Biochemist: The target is structural protein P5 from Parabacteroides: MAKQPRGIRNNNPGNIRNSERNDWNGEVSKADKKDQAFEEFKTMADGVRAMMLLLQKYQRSYNLHTVKELVERWAPRNENNTAAYVRTVCKEMQMPECCGLDLTDKGTMCALVDAMCYVENGVHIDMADIEAGWEKM

The starting nanobody, numbered sequentially like the target, is: QLQLVESGGGLVQPGGSLRLSCEASGSTFSISNMAWYRQAPGKQRELVAWITSTEYKFYADSVKGRFTISRDNAKNTVYLQMNSLRPEDTAIYYCAALSPTPRRWELHWGKGTPVTVSS

Predicted structure:
């Protein structure tokens, strides 16, 4: 059987890094965690919710609104990888990178998260899990 | 399944106005995000204007101040008011809807309505 991507195994489809400063609802206990670098959630919906909450925080607290701005904050590794990430998200959403997004809109958030999770994991997350993450917020 | 039918395209002189309409069939219109895209010959399809179900609006820089997107959920219709038209606005205009399907939120497309801006 093909091995699952890390974000899928961890129920962490946005590949949120493990941090002692953060305490996410729905994360596995410290005693049960097996990944030192990345968060682990009890369910996929929990991991999606965490991703959505973080993206809304970017918009509200950091005044980041466009696909480009949100992705650059999410994945600030190097310019080539980040530029490719932005291009892939925009292609998946069929939106220009400068399109301002309203992340209080369910359709917008679900489409953004679906596209970002595709880049992070190489596969699309089940839409039922994405919508369940939205409902858990 | 959401189906989209555009109307209101045609031939207009530079500086003129047109109002495009897109009627949607189906019960998901009120939760759908609606958009107008356009495609000129030899060019890629491009976003012109976007309106969410919560009425957040986005416009391409090339049309800001000239075009207005609006929606009427009671009529399942989205509009594009196009003022101060220029020859470079010549294109086929497509209505699009971001709507839920069992697999994903994805764009659904109308057949398009042609707009020609020419003397």
């Amino acid at each position: 059987m093909a091995k699952q991507p890390r974000g899928i195994r961890n129920n962490n489809p946005g590949n949120i890094r493990n941090s002692e400063r953060n305490d996410w609802n729905g994360e596995v206990s410290k005693a049960d965690k097996k990944d030192q670098a990345f968060e682990e959630f009890k369910t996929m919906a929990d991991g999606v919710r965490a991703m959505m909450l973080l993206l809304q925080k970017y918009q509200r607290s950091y005044n980041l609104h466009t696909v480009k701005e949100l992705v650059e904050r999410w994945a600030p590794r190097n310019e080539n990888n980040t530029a490719a990430y932005v291009r892939t998200v925009c292609k998946e959403m069929q939106m220009p990178e400068c399109c301002g997004l309203d992340l209080t809109d369910k359709g917008t958030m679900c489409a953004l998260v679906d596209a970002m999770c595709y880049v992070e994991n190489g596969v699309h997350i089940d839409m039922a899990d994405i919508e369940a993450g939205w409902e858990k917020m | 399944q959401l189906q989209l039918v555009e109307s209101g395209g045609g031939l207009v002189q530079p500086g003129g106005s047109l109002r495009l309409s897109c009627e949607a069939s189906g019960s998901t219109f009120s939760i759908s995000n609606m958009a107008w895209y356009r495609q000129a010959p030899g060019k890629q399809r491009e976003l012109v204007a976007w309106i969410t179900s919560t009425e957040y609006k986005f416009y391409a820089d090339s049309v800001k101040g000239r075009f207005t997107i609006s929606r009427d959920n009671a009529k399942n219709t989205v509009y594009l008011q196009m003022n101060s038209l220029r020859p470079e606005d010549t294109a086929i205009y497509y209505c699009a809807a971001l709507s839920p399907t069992p697999r994903r939120w994805e764009l659904h497309w109308g057949k398009g309505t042609p707009v020609t801006v020419s003397s």

Structural biologist: Every structure and outcome here is a computed prediction, not a laboratory measurement.

Biochemist: The first round is W50Y, in the binder's CDR2. Keep or toss, binding-wise?

Structural biologist: Toss; predicted binding worsens sharply. W50 rests against the target's M95, and with tyrosine the binder has no reliable placement. The smaller ring may cover methionine less well in these surroundings.

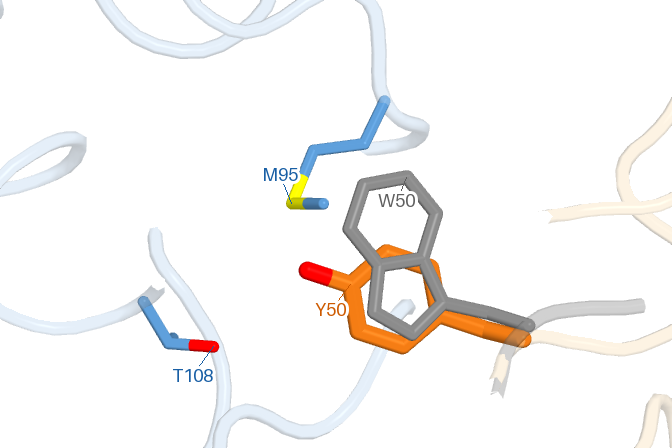
W50Y near target M95 and T108, with the old side chain gray, the new one orange and target residues blue. Each close-up shows one of several predicted models, with close polar atoms joined by dashes; the description keeps to bonds found in a majority of the models.

Biochemist: How would T54S with F58Y change the binder's engagement with the target?

Structural biologist: They greatly weaken predicted engagement. In CDR2, T54 hydrogen-bonds to target D102, while F58 lies against target C98 and C99. The variant's position is uncertain, and I can't separate losing a methyl at 54 from adding a hydroxyl at 58.

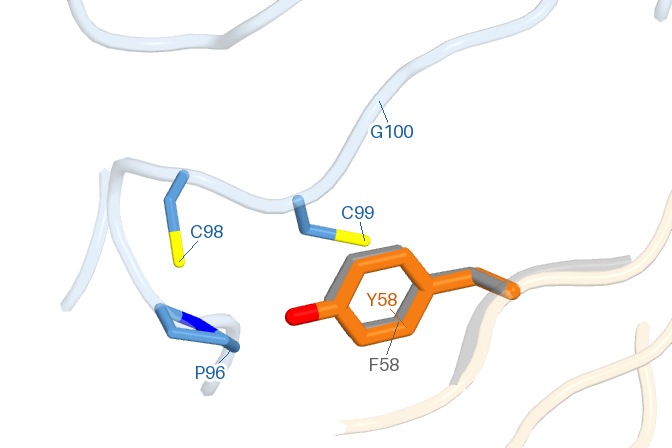
F58Y overlaid on the parent's pose, near target P96, C98, C99 and G100.

Biochemist: Does T52H make this a better binder?

Structural biologist: No, a much worse one in the prediction. T52, also in CDR2, sits against target D105. Histidine yields no convincing complex, perhaps because its ring needs more room than threonine.

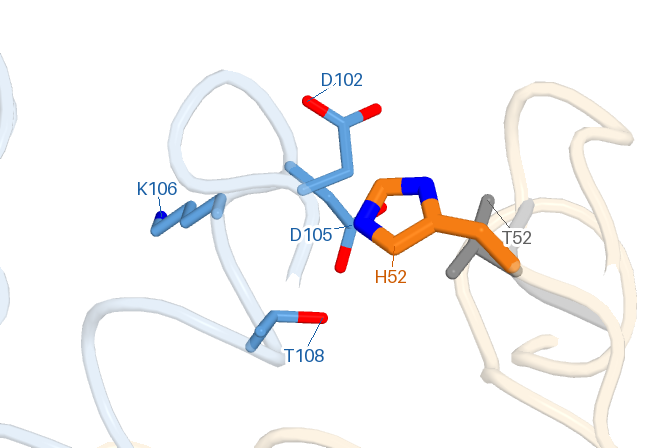
T52H overlaid on the parent's pose, near target D102, D105, K106 and T108.

Biochemist: True or false: R104K would outperform the parent sequence in binding the target.

Structural biologist: False, it is expected to underperform badly. This CDR3 arginine forms salt bridges with target E92 and D114, and lysine leaves the binding mode unresolved. Both are positive, so arginine's reach and broad hydrogen-bonding head probably matter.

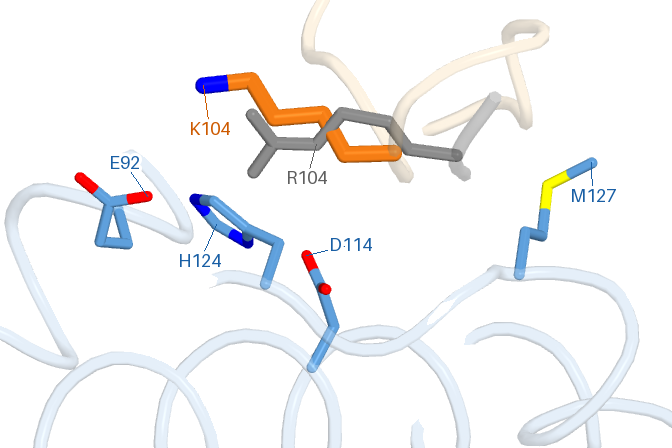
R104K with target E92, D114, H124 and M127.

Biochemist: Up, down, or flat: binding after S53Y plus L98H?

Structural biologist: Far down, as modelled. S53 in CDR2 hydrogen-bonds to target D105, and L98 in CDR3 nestles against target G107. No dependable arrangement emerges with the pair. Either a bulky ring at 53 or a polar one at 98 could be responsible.

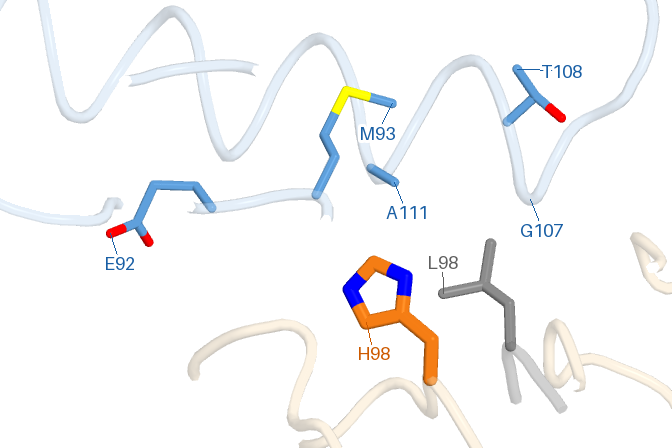
L98H with target E92, M93, G107, T108 and A111.

Biochemist: T54R: keep or toss?

Structural biologist: Toss; computed binding is much worse. Threonine offers target D102 a short-range hydrogen bond, whereas the arginine variant has no clear docking position. A positive charge sounds suited to aspartate, but this side chain may be too long.

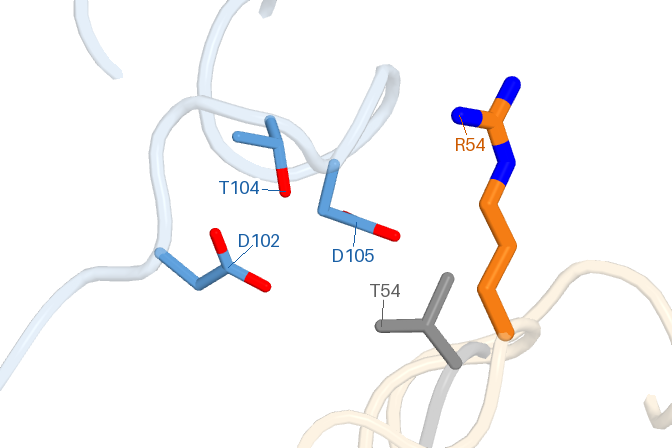
T54R beside target D102, T104 and D105.

Biochemist: How would T52R change engagement?

Structural biologist: It weakens predicted engagement severely. Threonine's contact with target D105 gives way to a complex too uncertain to read. Histidine fares similarly, suggesting that space at 52 is tight, however acidic the neighbours.

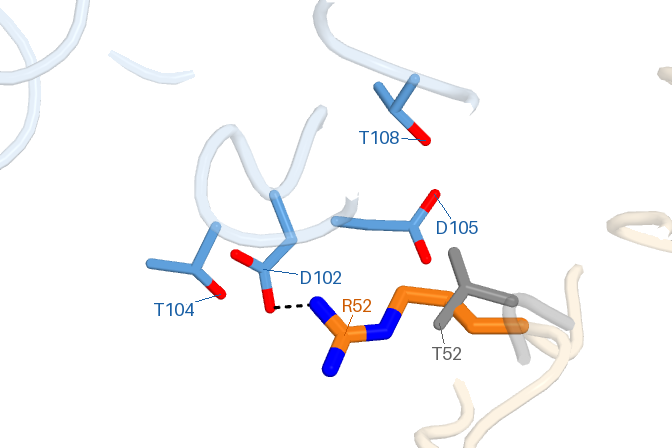
T52R among target D102, T104, D105 and T108.

Biochemist: Does Y56A make a better binder?

Structural biologist: No, it is predicted to be far worse. In CDR2, Y56 covers target loop residues G100, L101 and D102 and hydrogen-bonds to the G100 backbone. Alanine has neither ring nor hydroxyl, which may be why the binder finds no settled position.

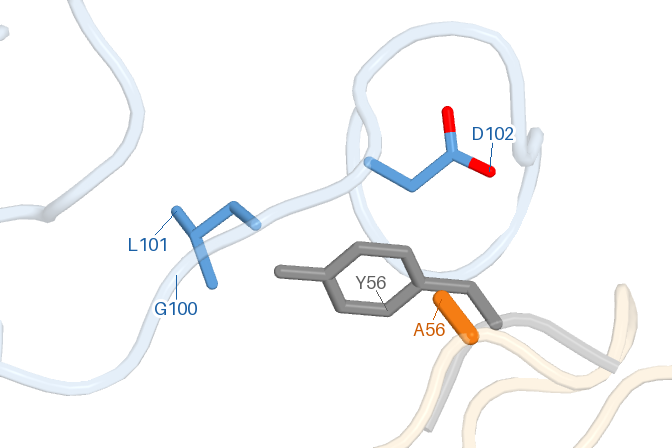
Y56A beside target G100, L101 and D102.

Biochemist: True or false: P100R would outperform the parent sequence.

Structural biologist: True, it is predicted to bind better. The CDR3 proline has no consistent target contact, while arginine lies along the target's helical M127 and E131 and forms a salt bridge with E131. Its long stem and charged tip seem to suit that pair. Elsewhere, binder S32 replaces N33 in hydrogen-bonding to target D105, R104 gains packing and a hydrogen bond with target H124, and W105 loses contact with target K106. P100R joins the parent sequence.

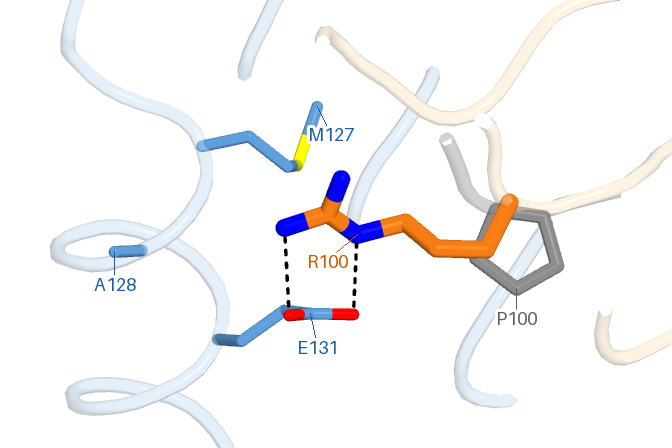
P100R with target M127, A128 and E131.

Biochemist: Up, down, or flat after W50Y together with T52S?

Structural biologist: Up, by prediction, and both mutations carry forward. Y50 retains tryptophan's contact with target M95, adds C99 and hydrogen-bonds to the G100 backbone. T52 only grazes target D102 and D105 in this parent, whereas serine sits against D102 and hydrogen-bonds to it. Binder F58 loses contact with target C98, and W109 with target Q94.

The smaller serine may let CDR2 settle so that tyrosine fits. But R100 is also new since the first round, so I can't credit serine alone for the different result.

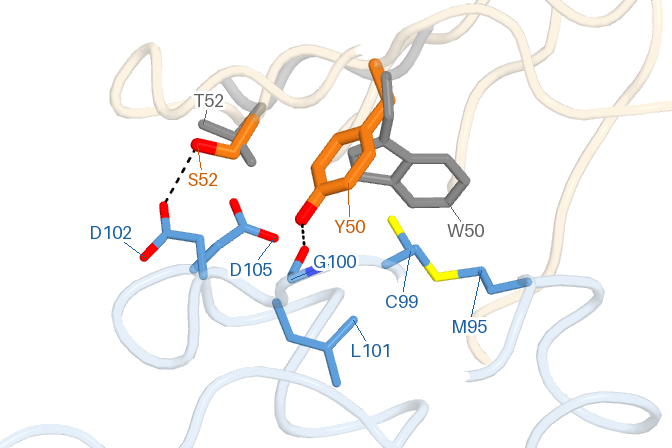
W50Y and T52S with target M95, C99, G100, L101, D102 and D105.

Biochemist: N33A, in CDR1: keep or toss?

Structural biologist: Keep; modelled binding improves, making this the parent sequence. Asparagine hydrogen-bonds to target T108, while alanine merely brushes D105 and T108. Binder Y50 now bonds to T108 itself, touches target L101 and shifts its backbone hydrogen bond from G100 to D102. I infer that a small residue at 33 makes room for the tyrosine.

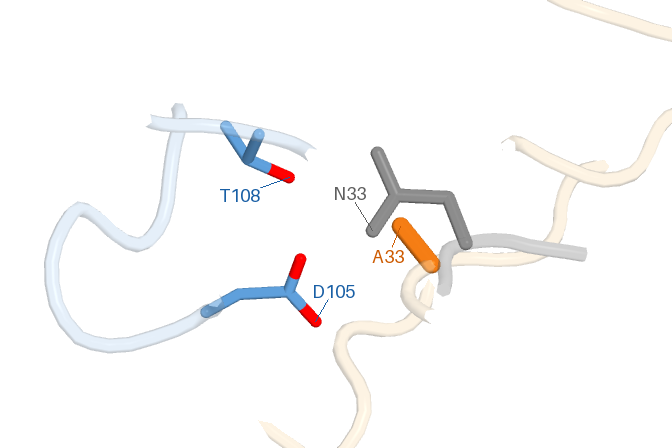
N33A beside target D105 and T108.

Biochemist: How would Y56P change engagement with the target?

Structural biologist: It weakens computed engagement. Tyrosine spans target G100, L101 and D102, but proline reaches only D102. Binder Y50 loses its L101 contact and D102 backbone bond, and S52 its contact with target D105. New contacts from binder S32 to target G107 and from F58 to L101 apparently don't compensate. As with alanine, the missing aromatic surface is a likely cause.

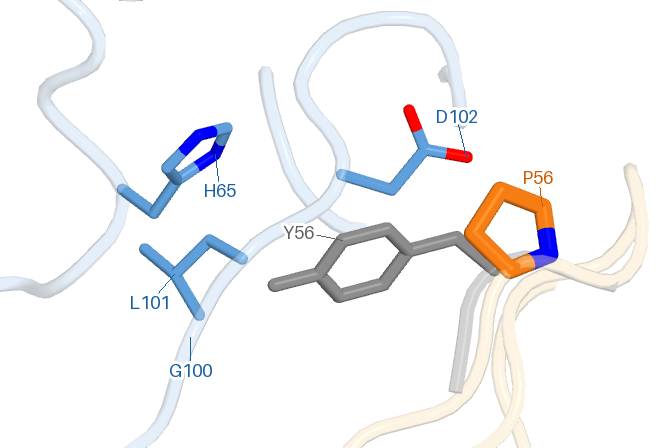
Y56P with target H65, G100, L101 and D102.

Biochemist: Does L98I make the binder any better?

Structural biologist: No, its predicted binding is about the same, so leucine stays. Both side chains rest on target G107 and T108, as seems reasonable for hydrophobic isomers. Binder S32 gains contact with G107, including a backbone hydrogen bond, and W105 leans on target E131, without evident benefit.

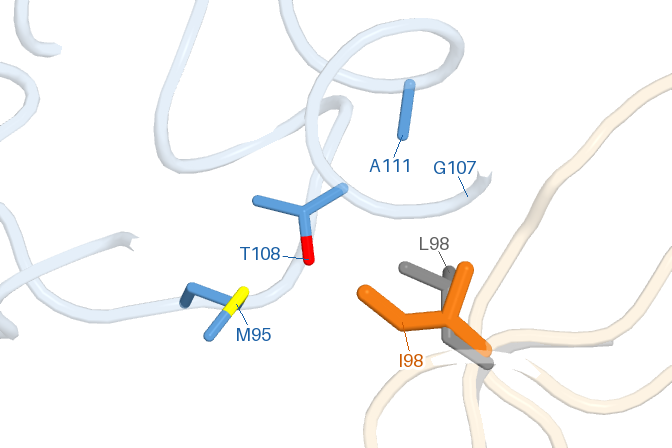
L98I near target M95, G107, T108 and A111.

Biochemist: True or false: T54S with R103Q would outperform the parent sequence.

Structural biologist: False, they are expected to roughly tie, so neither mutation is kept. Serine's hydroxyl preserves the hydrogen bond to target D102, and CDR3 position 103 only skims target M127 with either residue. That casts suspicion on F58Y in the second round, although the background differs.

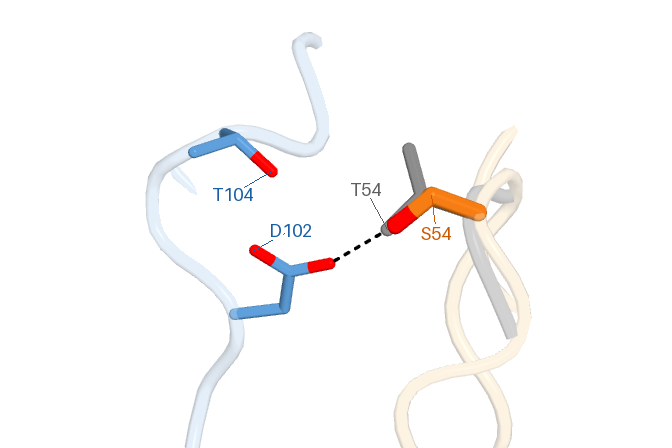
T54S beside target D102 and T104.

Biochemist: Up, down, or flat: binding after S52H plus Y56N?

Structural biologist: Steeply down in the prediction. S52 hydrogen-bonds to target D102 and touches D105, while Y56 covers target G100 through D102. The variant can't be placed reliably. Crowding at 52 and a lost ring at 56 both fit earlier rounds, but this one doesn't separate them.

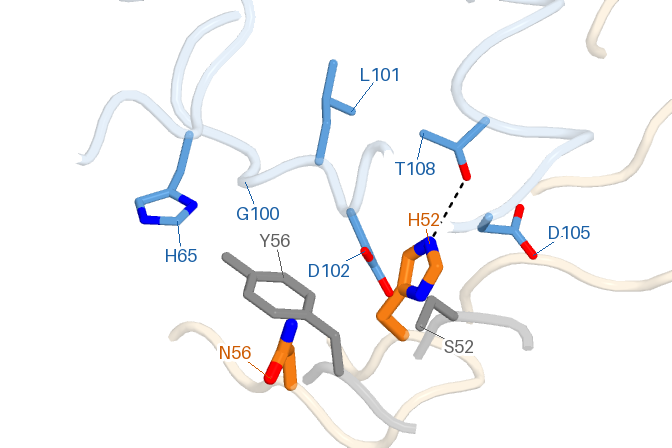
S52H and Y56N with target H65, G100, L101, D102, D105 and T108.

Biochemist: A33E: keep or toss?

Structural biologist: Toss; predicted binding worsens greatly. Glutamate hydrogen-bonds to target T108, which alanine scarcely reaches. However, binder Y50 loses its T108 bond and L101 contact, turning back to target G100, and binder L98 loses contact with T108. Glutamate probably displaces the tyrosine, and its charge may be unwelcome beside target D105.

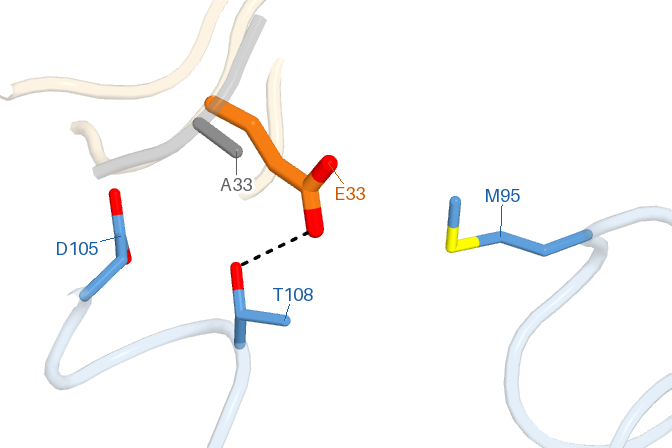
A33E near target M95, D105 and T108.

Biochemist: Which design comes out best overall?

Structural biologist: The one carrying N33A, W50Y, T52S and P100R, with a confidently modelled interface and far better predicted binding than the start: QLQLVESGGGLVQPGGSLRLSCEASGSTFSISAMAWYRQAPGKQRELVAYISSTEYKFYADSVKGRFTISRDNAKNTVYLQMNSLRPEDTAIYYCAALSRTPRRWELHWGKGTPVTVSS

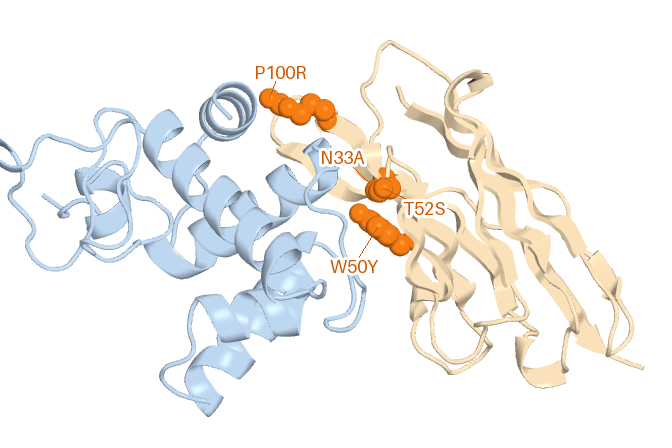
The whole final complex, target pale blue and binder pale orange, with side chains that differ from the start as orange spheres.

Biochemist: So what does this target want from a binder?

Structural biologist: The predictions favor a CDR2 with aromatic rings at 50, 56 and 58 over the target loop from M95 to D102, and small hydroxyl-bearing residues at 52, 53 and 54 facing target D102 and D105. Tyrosine at 50 is favored only in designs that also have S52 and R100, and alanine at 33 seems to give it access to target T108.

In CDR3, they favor leucine or isoleucine at 98, arginine at 100 for target E131, and arginine over lysine at 104, though its partner in the final model is target H124 rather than E92 and D114. Binder W105 covers target G107, C110 and M127, while binder Y37, L47, L107 and W109 meet the loop around target Q94 and P96; none of those five is varied here.

The predictions argue against bulky residues at 52 or 54, even positively charged ones, against glutamate at 33, and against giving up the aromatic ring at 56.